Mutating a nanobody against a Burkholderiales response regulator

The target was a two-component system response regulator from Burkholderiales.

Target sequence: MRTLFVEDNAELREQIGELLAEEGLAVVDCDCAEDALRLYTTQRFDLVITDVSLPQMSGIDLARAILRAQPGAWVVFLSGYALGENLSSFGPHVRALLKPFELEQLQALVEAVRASCSLRA

Starting nanobody, numbered sequentially along the chain: QVQLQESGGGLVQSGGSLRLSCAASRNIDTFLFMGWYRQAPGNQRELVASILGDSYLEYVDSVKGRFTISRDIAENTVYLQMNSLNPEDTAVYYCKGQMAGEPEPETYWGKGTQVTVSS

Computed backbone of the complex, before any changes:
């Protein structure tokens, strides 16, 4: 699964990127939402994982642009705070992980995306 | 398949204004990127102005304060308002659109419209 991963903190980006690669994901990472959106216009991704708090364009702004173009896109928010009750308003395949998160939570999300991608193939 | 059609080019005197239009055959709200590029003879095609996502605007430095990119979703049209034109703005202007796609993203170009600025 080709995965777009957006995190502005270099140490955290490396650490989480390694966890994602260990789950068998083909990870392309970015340090800002603008570059992520540019990559999204030129490459196909099965999953987007984005920190909410990014320097200029937020992870929420990124997700809204992607989901307007592809309402069924898989988007996972990484957040230091609960995003509240309205993830369903973003789309049917929008999820959140509250940092710090357990490896089992990540594995469950990856499995759900894999199952969805197999049905589309 | 999306078709992009530019219009509004022509001959204008230095200091003048033109408004270019890029009409799309499908809903432009689904484009992640819309942009204007230009190519003068002997040069590579260069980005002039773009809209990324909903409202992230970029301009090349040489046109900042003179050109404005905008869109009208109801008309499926992207505009480039060009003010204070000078001969260095002479080029063929192209509209570009990029869609996220299944199975792959797709890029669309218009055929171009000539802008000629005389001294």
């Amino acid at each position: 699964m080709r995965t777009l991963f957006v995190e502005d903190n270099a140490e955290l980006r490396e650490q989480i990127g390694e966890l994602l690669a260990e789950e068998g994901l083909a990870v392309v990472d970015c340090d800002c939402a603008e570059d992520a959106l540019r990559l999204y216009t030129t490459q196909r991704f099965d999953l987007v994982i984005t920190d909410v708090s990014l320097p200029q364009m937020s992870g929420i702004d990124l997700a809204r642009a992607i989901l307007r173009a592809q309402p069924g896109a898989w988007v996972v928010f990484l957040s230091g705070y609960a995003l509240g009750e309205n993830l369903s308003s973003f789309g049917p395949h929008v999820r959140a992980l509250l940092k710090p998160f357990e490896l089992e939570q990540l594995q469950a999300l990856v499995e759900a995306v894999r199952a969805s991608c197999s049905l589309r193939a | 398949q999306v078709q992009l059609q530019e219009s509004g080019g022509g001959l204008v005197q230095s200091g003048g204004s033109l408004r270019l239009s890029c009409a799309a055959s499908r809903n432009i709200d689904t484009f992640l990127f819309m942009g204007w590029y230009r190519q003068a003879p002997g040069n590579q095609r260069e980005l002039v102005a773009s809209i990324l996502g909903d409202s992230y605007l970029e301009y090349v430095d040489s046109v900042k304060g003179r050109f404005t990119i905008s869109r009208d979703i109801a008309e499926n049209t992207v505009y480039l308002q060009m003010n204070s034109l000078n001969p260095e703005d002479t080029a063929v202007y192209y509209c570009k659109g990029q869609m996220a796609g299944e199975p792959e993203p797709e890029t669309y170009w218009g055929k171009g419209t000539q802008v000629t600025v005389s001294s």

All structures and binding outcomes here came from computer prediction, not from laboratory measurement.

1. The first mutant changed the binder's Leu52 to Met in CDR2, where leucine rested against the target's helical residues Glu34, Leu37 and Arg38. The variant showed poorer predicted binding and could not be placed reliably on the target. Flexible methionine may have filled this spot less snugly than branched leucine. The starting nanobody remained the working design.

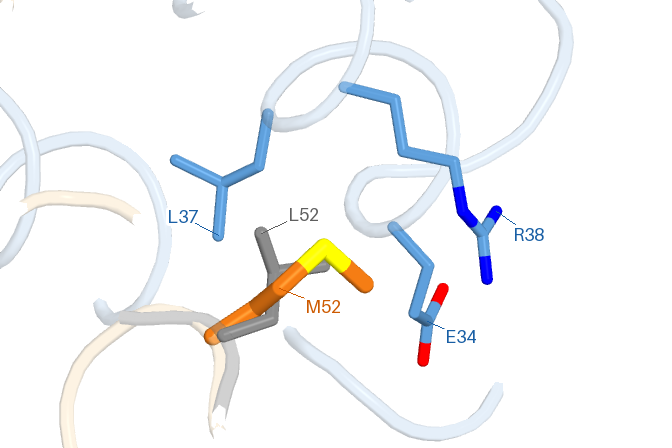
Leu52 to Met beside target Glu34, Leu37 and Arg38, with the old side chain gray, the new one orange and target residues blue. These views use one predicted model apiece and draw its polar contacts as dashes; the text goes by what most predictions agree on, which may be fewer bonds.

2. Next came Asp54 to Gln in CDR2 and Met99 to Asn in CDR3. Asp54 formed a salt bridge with target Arg68, while Met99 grazed target Thr41. Introducing both raised the predicted affinity, and they were carried forward. Gln54 lay against Arg68 and hydrogen-bonded to it, while Asn99 stayed peripheral. Elsewhere, the binder's Ala100 gained a backbone hydrogen bond to target Gln70, its Arg71 no longer crowded the like-charged Arg68, and its Glu102 lost a salt bridge to target Arg120. Neither mutation could be credited separately.

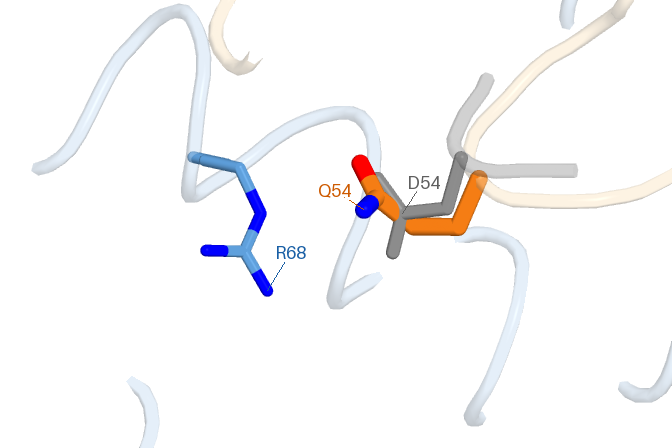
Asp54 to Gln beside target Arg68.

3. This mutant paired Leu32 to Val in CDR1 with Leu52 to Ile. Leu32 sat against target Tyr40, Thr41, Ala65 and Ala69, and Leu52 against Glu34, Leu37 and Arg38. In silico, the pair looked like a major downgrade, with no dependable binding mode. Both replacements branch closer to the backbone, so either might have spoiled the fit.

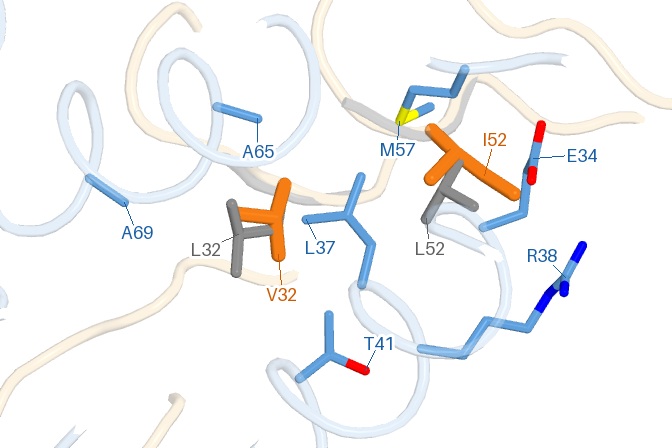
Leu32 to Val and Leu52 to Ile, overlaid on the earlier pose, near target Leu37, Arg38, Thr41 and Ala69.

4. In CDR3, Pro105 to Ile replaced a ring lying against target Thr41, Thr42 and Gln43, at a helix's end. The variant showed weaker predicted binding and was dropped. Isoleucine traded Thr42 for Arg44, and the binder's Glu102 lost its hydrogen bond to target Gln70. Proline's rigidity may have helped shape the loop.

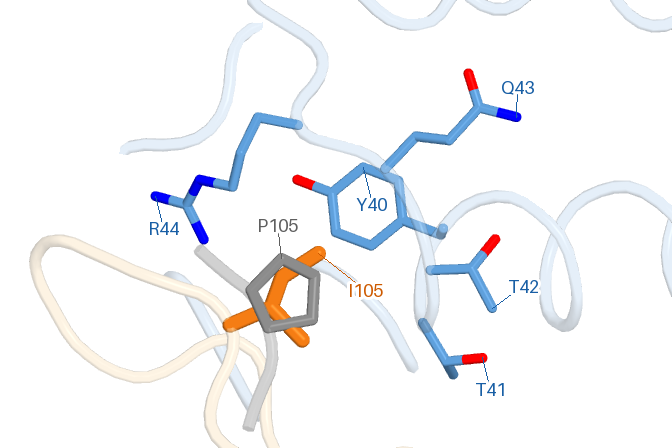
Pro105 to Ile beside target Thr41, Thr42, Gln43 and Arg44.

5. Gln54 to Asp reversed an earlier mutation, replacing the glutamine hydrogen-bonded to target Arg68. Predicted affinity stayed about the same, so Gln54 remained. The salt bridge returned, and the binder's Leu32 picked up target Leu37. Either polar partner seemed to suit the arginine, suggesting that the earlier gain owed more to Asn99, although its contacts did not show why.

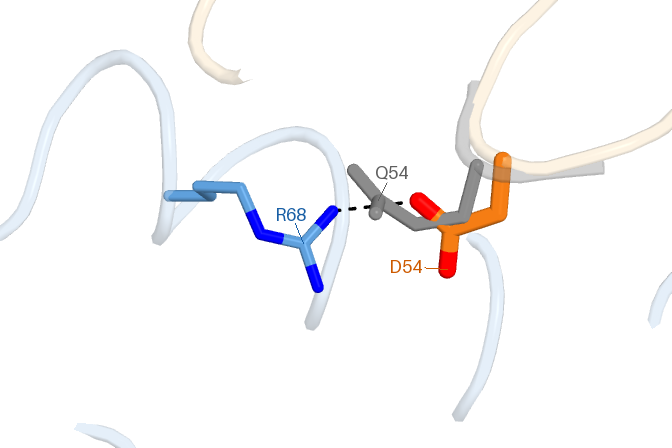
Gln54 to Asp beside target Arg68.

6. Leu52 to Tyr put an aromatic ring where leucine met target Glu34, Leu37 and Arg38. Computationally, this was a steep downgrade, and the complex became uncertain. Tyrosine was perhaps too large and flat for the space.

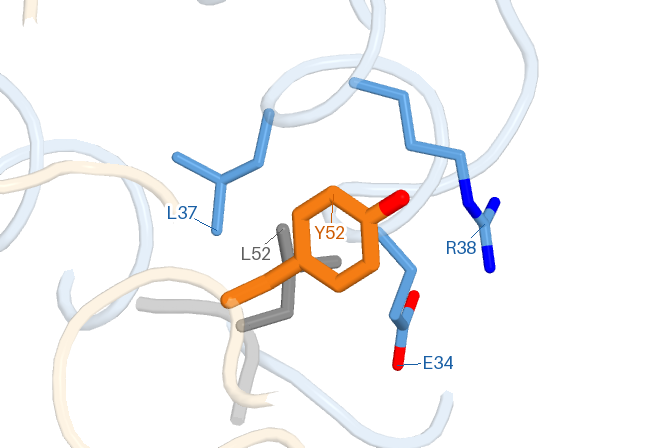
Leu52 to Tyr beside target Glu34, Leu37 and Arg38.

7. Pro103 to Val altered a CDR3 residue that by now only brushed the target's loop residue Arg44. The mutant showed better predicted binding and became the working design. Val103 made a backbone hydrogen bond to Arg44, although the binder's Ala100 and Glu102 lost theirs to target Gln70. Proline had managed such a bond in the starting design, so valine may simply have made that geometry easier to hold.

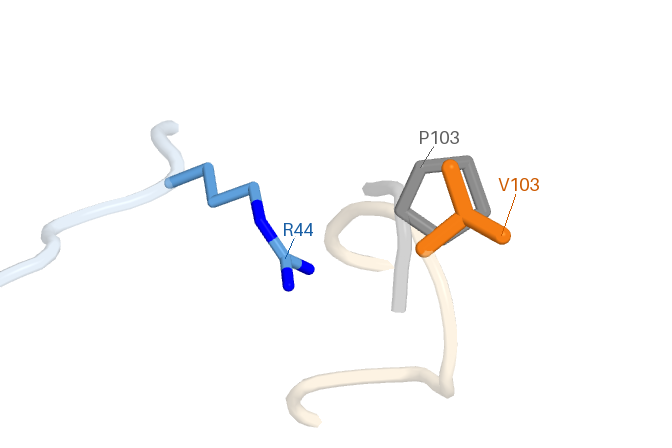
Pro103 to Val beside target Arg44.

8. Leu52 to Phe again replaced the leucine facing target Glu34, Leu37 and Arg38. It sharply lowered the predicted affinity and left no trustworthy pose. Tyrosine's hydroxyl was therefore unlikely to have been the whole problem. Together with the methionine result, this suggested that the site needed leucine's shape as well as its hydrophobicity.

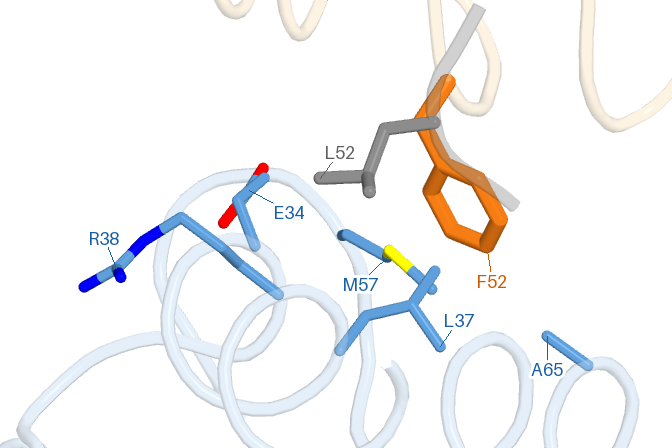
Leu52 to Phe beside target Glu34, Leu37 and Arg38.

9. This mutant combined Asp29 to Tyr in CDR1 with Gly101 to Tyr in CDR3. Asp29 lay against target Arg68 in a salt bridge, and Gly101 skimmed target Gln70. The modelled result was a large downgrade without a convincing binding mode. Losing the charge pair, crowding the loop at glycine, or both could have been responsible.

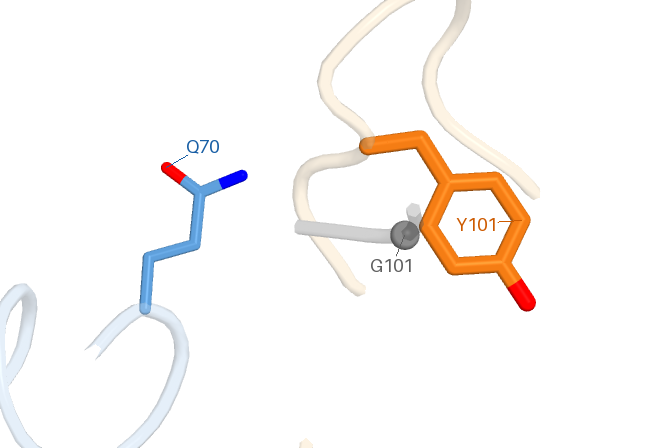
Gly101 to Tyr beside target Gln70.

10. Gln98 to Asn and Asn99 to Leu changed neighbors in CDR3. Gln98 leaned on target Thr41, while Asn99 had no lasting contact. The variant showed improved predicted binding, and both mutations were kept. The shorter Asn98 still met Thr41 and Leu99 remained unengaged, so the contacts did not explain the gain.

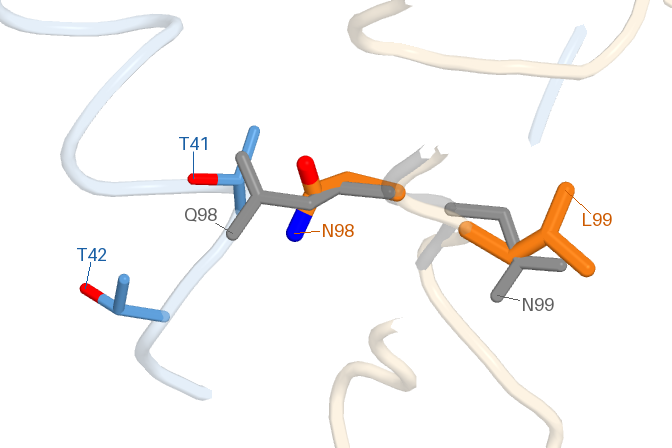
Gln98 to Asn and Asn99 to Leu near target Thr41 and Thr42.

11. Glu58 to Gln removed the charge from a CDR2 residue salt-bridged to target Arg38. Introducing it greatly lowered the predicted affinity. Glutamine still hydrogen-bonded to Arg38 and is nearly the same size, so the negative charge itself probably mattered here, unlike at binder position 54.

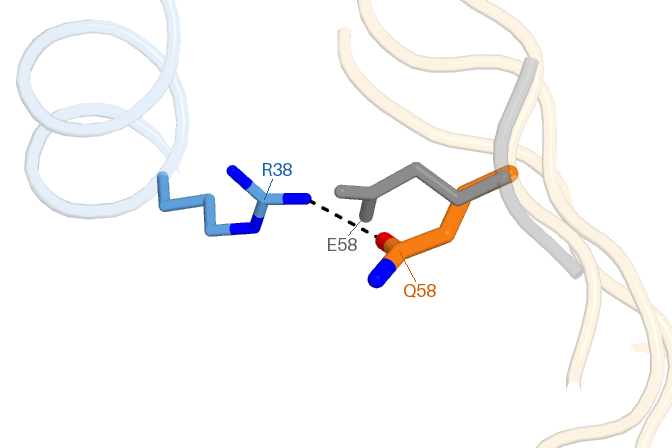
Glu58 to Gln beside target Arg38.

12. Tyr56 to Arg in CDR2 came with Ala100 to Asn in CDR3. Tyr56 lay against target Glu34 and Met57, and Ala100 against target Gln70. In silico, this was a severe downgrade with no reliable placement. Arginine might have paired with Glu34, but it gave up an aromatic surface suited to methionine. Asn100 could also have contributed.

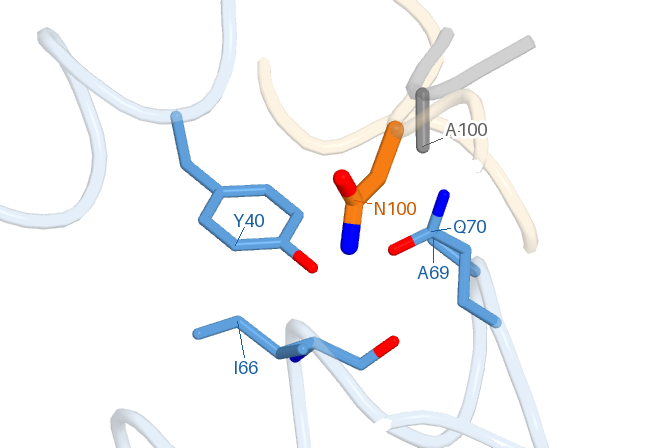
Ala100 to Asn, overlaid on the earlier pose, near target Tyr40, Ala69 and Gln70.

13. Another mutant joined Glu58 to Tyr with Pro105 to Leu. Glu58 paired with target Arg38, while Pro105 covered target Thr41 through Arg44. The variant showed far poorer predicted binding and did not dock convincingly. Both positions had already suffered from single mutations, so the lost charge and the lost ring were each plausible causes.

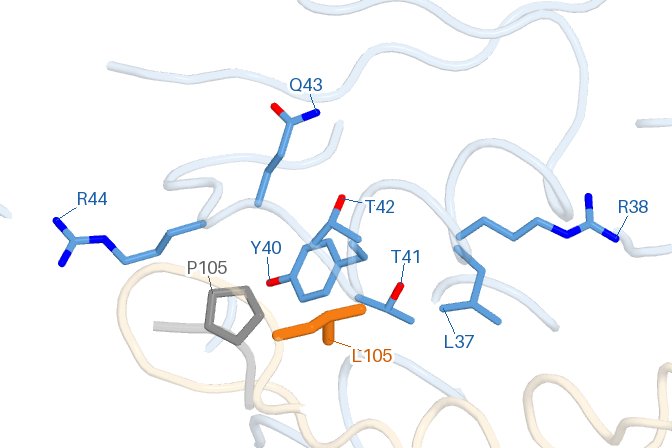
Pro105 to Leu, overlaid on the earlier pose, near target Thr41, Thr42, Gln43 and Arg44.

14. Val103 to Pro restored the original residue where valine's backbone bonded to target Arg44. Predicted affinity fell steeply. Proline only grazed Arg44, and the binder's Gln54 lost its hydrogen bond to target Arg68. New contacts from binder Ala100 to target Tyr40 and from binder Glu102 to target Gln70 did not compensate, supporting the idea that the Arg44 bond was more valuable.

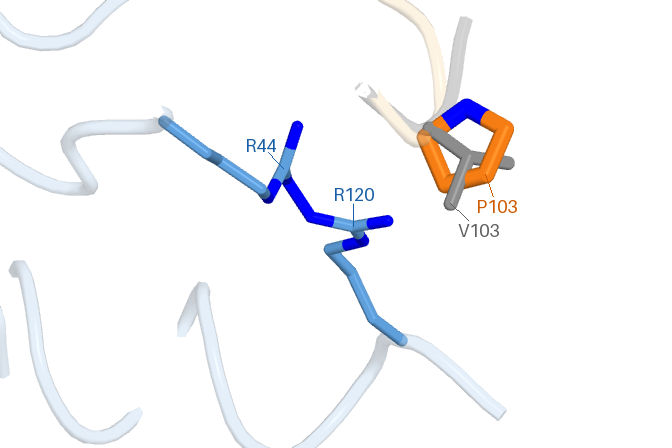
Val103 to Pro near target Arg44 and Arg120.

15. Phe33 to Ile changed a CDR1 residue that made only glancing contact with target Thr41. The computed result was a major upgrade, and Ile33 joined the working design. It nestled against target Leu37, Arg38 and Thr41. The binder's Leu32 also reached Leu37, and its Tyr56 gained contact with target Gln56 and a hydrogen bond to Glu34, although Leu52 let go of Arg38. The smaller, branched side chain probably let the binder settle more closely on this helix.

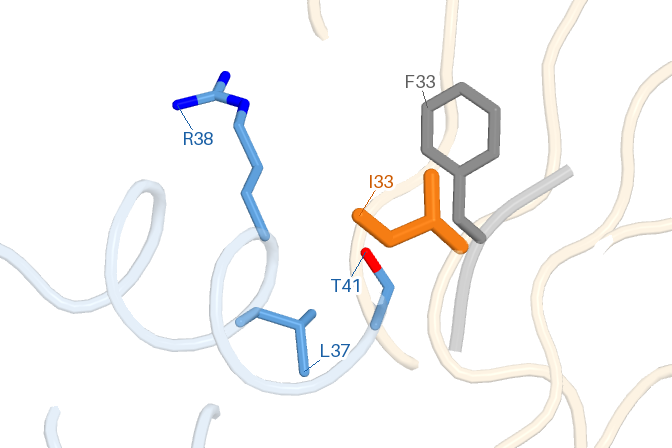
Phe33 to Ile beside target Leu37, Arg38 and Thr41.

16. Ala100 to Gly removed a methyl group resting on target Gln70. The variant showed much weaker predicted binding. Glycine scarcely reached target Ala69 and Gln70, though the binder's Leu32 gained target Ile66. Lost packing and a floppier CDR3 were both possible reasons.

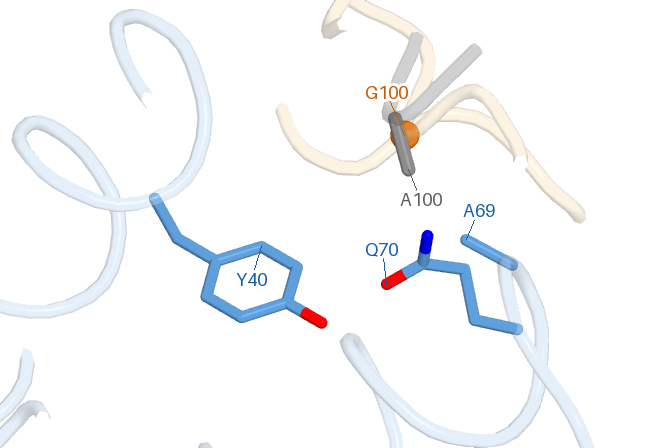
Ala100 to Gly near target Tyr40, Ala69 and Gln70.

17. Thr30 to Ser and Ile33 to Met both lay in CDR1. Thr30 brushed target Arg68 and Ala69, while Ile33 pressed against target Leu37, Arg38 and Thr41. Introducing the pair lowered the predicted affinity. Both positions kept their partners, and the binder's Pro105 added target Arg44, so the contacts left the decline unexplained.

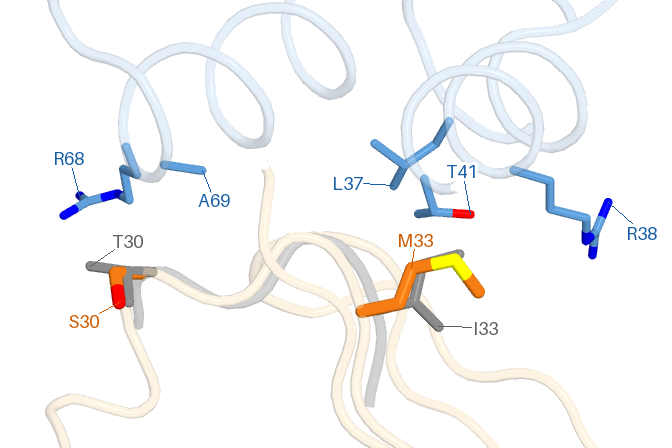
Thr30 to Ser and Ile33 to Met near target Leu37, Arg38, Thr41, Arg68 and Ala69.

18. Ala100 to Met lengthened the side chain facing target Gln70. In silico, it looked like a wash, and alanine stayed. Methionine also reached target Tyr40 and Ala69, while the binder's Leu32 met target Ile66. Given the glycine result, this position seemed to need a side chain but to gain little from a longer one.

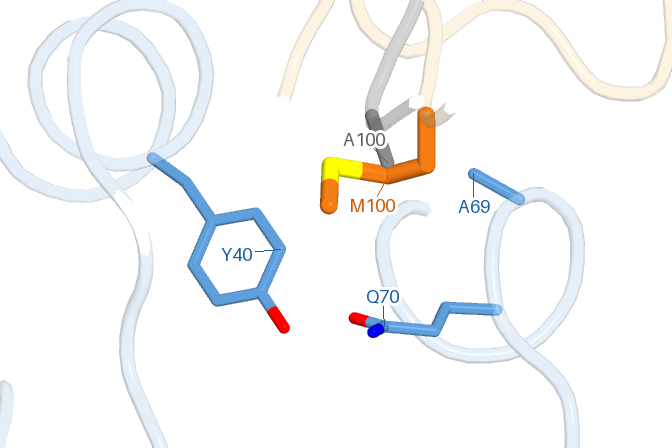
Ala100 to Met beside target Tyr40, Ala69 and Gln70.

19. Gln54 to Tyr replaced the amide hydrogen-bonded to target Arg68. The variant showed poorer predicted binding and was set aside. Tyrosine held no stable target contact, suggesting that a smaller polar group, as in glutamine or aspartate, met the arginine more readily.

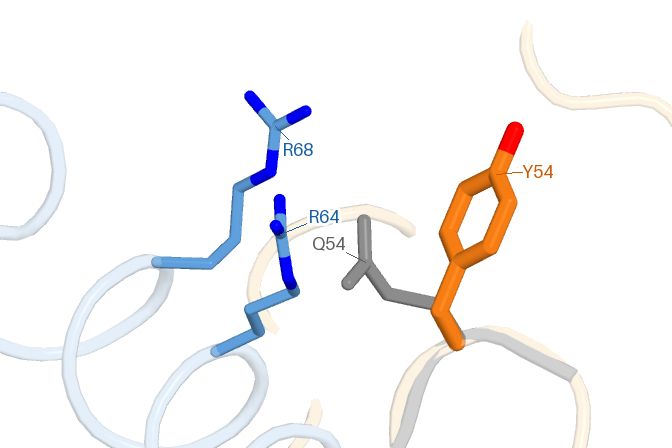
Gln54 to Tyr near target Arg64 and Arg68.

The best design overall was mutant 15, carrying Phe33 to Ile, Asp54 to Gln, Gln98 to Asn, Met99 to Leu and Pro103 to Val. It was predicted to bind far better than the starting nanobody, through a confidently modelled interface.

Final sequence: QVQLQESGGGLVQSGGSLRLSCAASRNIDTFLIMGWYRQAPGNQRELVASILGQSYLEYVDSVKGRFTISRDIAENTVYLQMNSLNPEDTAVYYCKGNLAGEVEPETYWGKGTQVTVSS

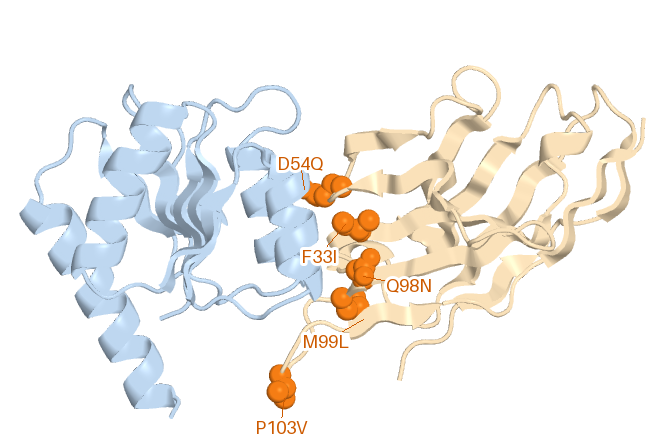
The final complex, with the target pale blue, the binder pale orange and side chains that differ from the start as orange spheres.

Overall, the predictions favored aliphatic side chains at binder positions 32, 33 and 52, covering the target's helix from Glu34 to Thr41. Isoleucine suited position 33 and leucine position 52, while aromatic rings fared poorly at both. Beside them, the binder's aromatic Tyr56 met target Glu34 and Met57.

The target's arginines had different preferences. Arg38 favored a negative charge at binder position 58. Arg68, already paired with the binder's Asp29, accepted glutamine or aspartate at position 54 better than tyrosine. Arg44 favored a backbone hydrogen bond, with valine preferred to proline at binder position 103.

Elsewhere in CDR3, the predictions favored Asn98 together with Leu99, proline at 105, and alanine or methionine at 100. The clearest mutations to avoid were replacing Leu52, neutralizing Glu58, trimming Ala100 to glycine and returning proline to position 103.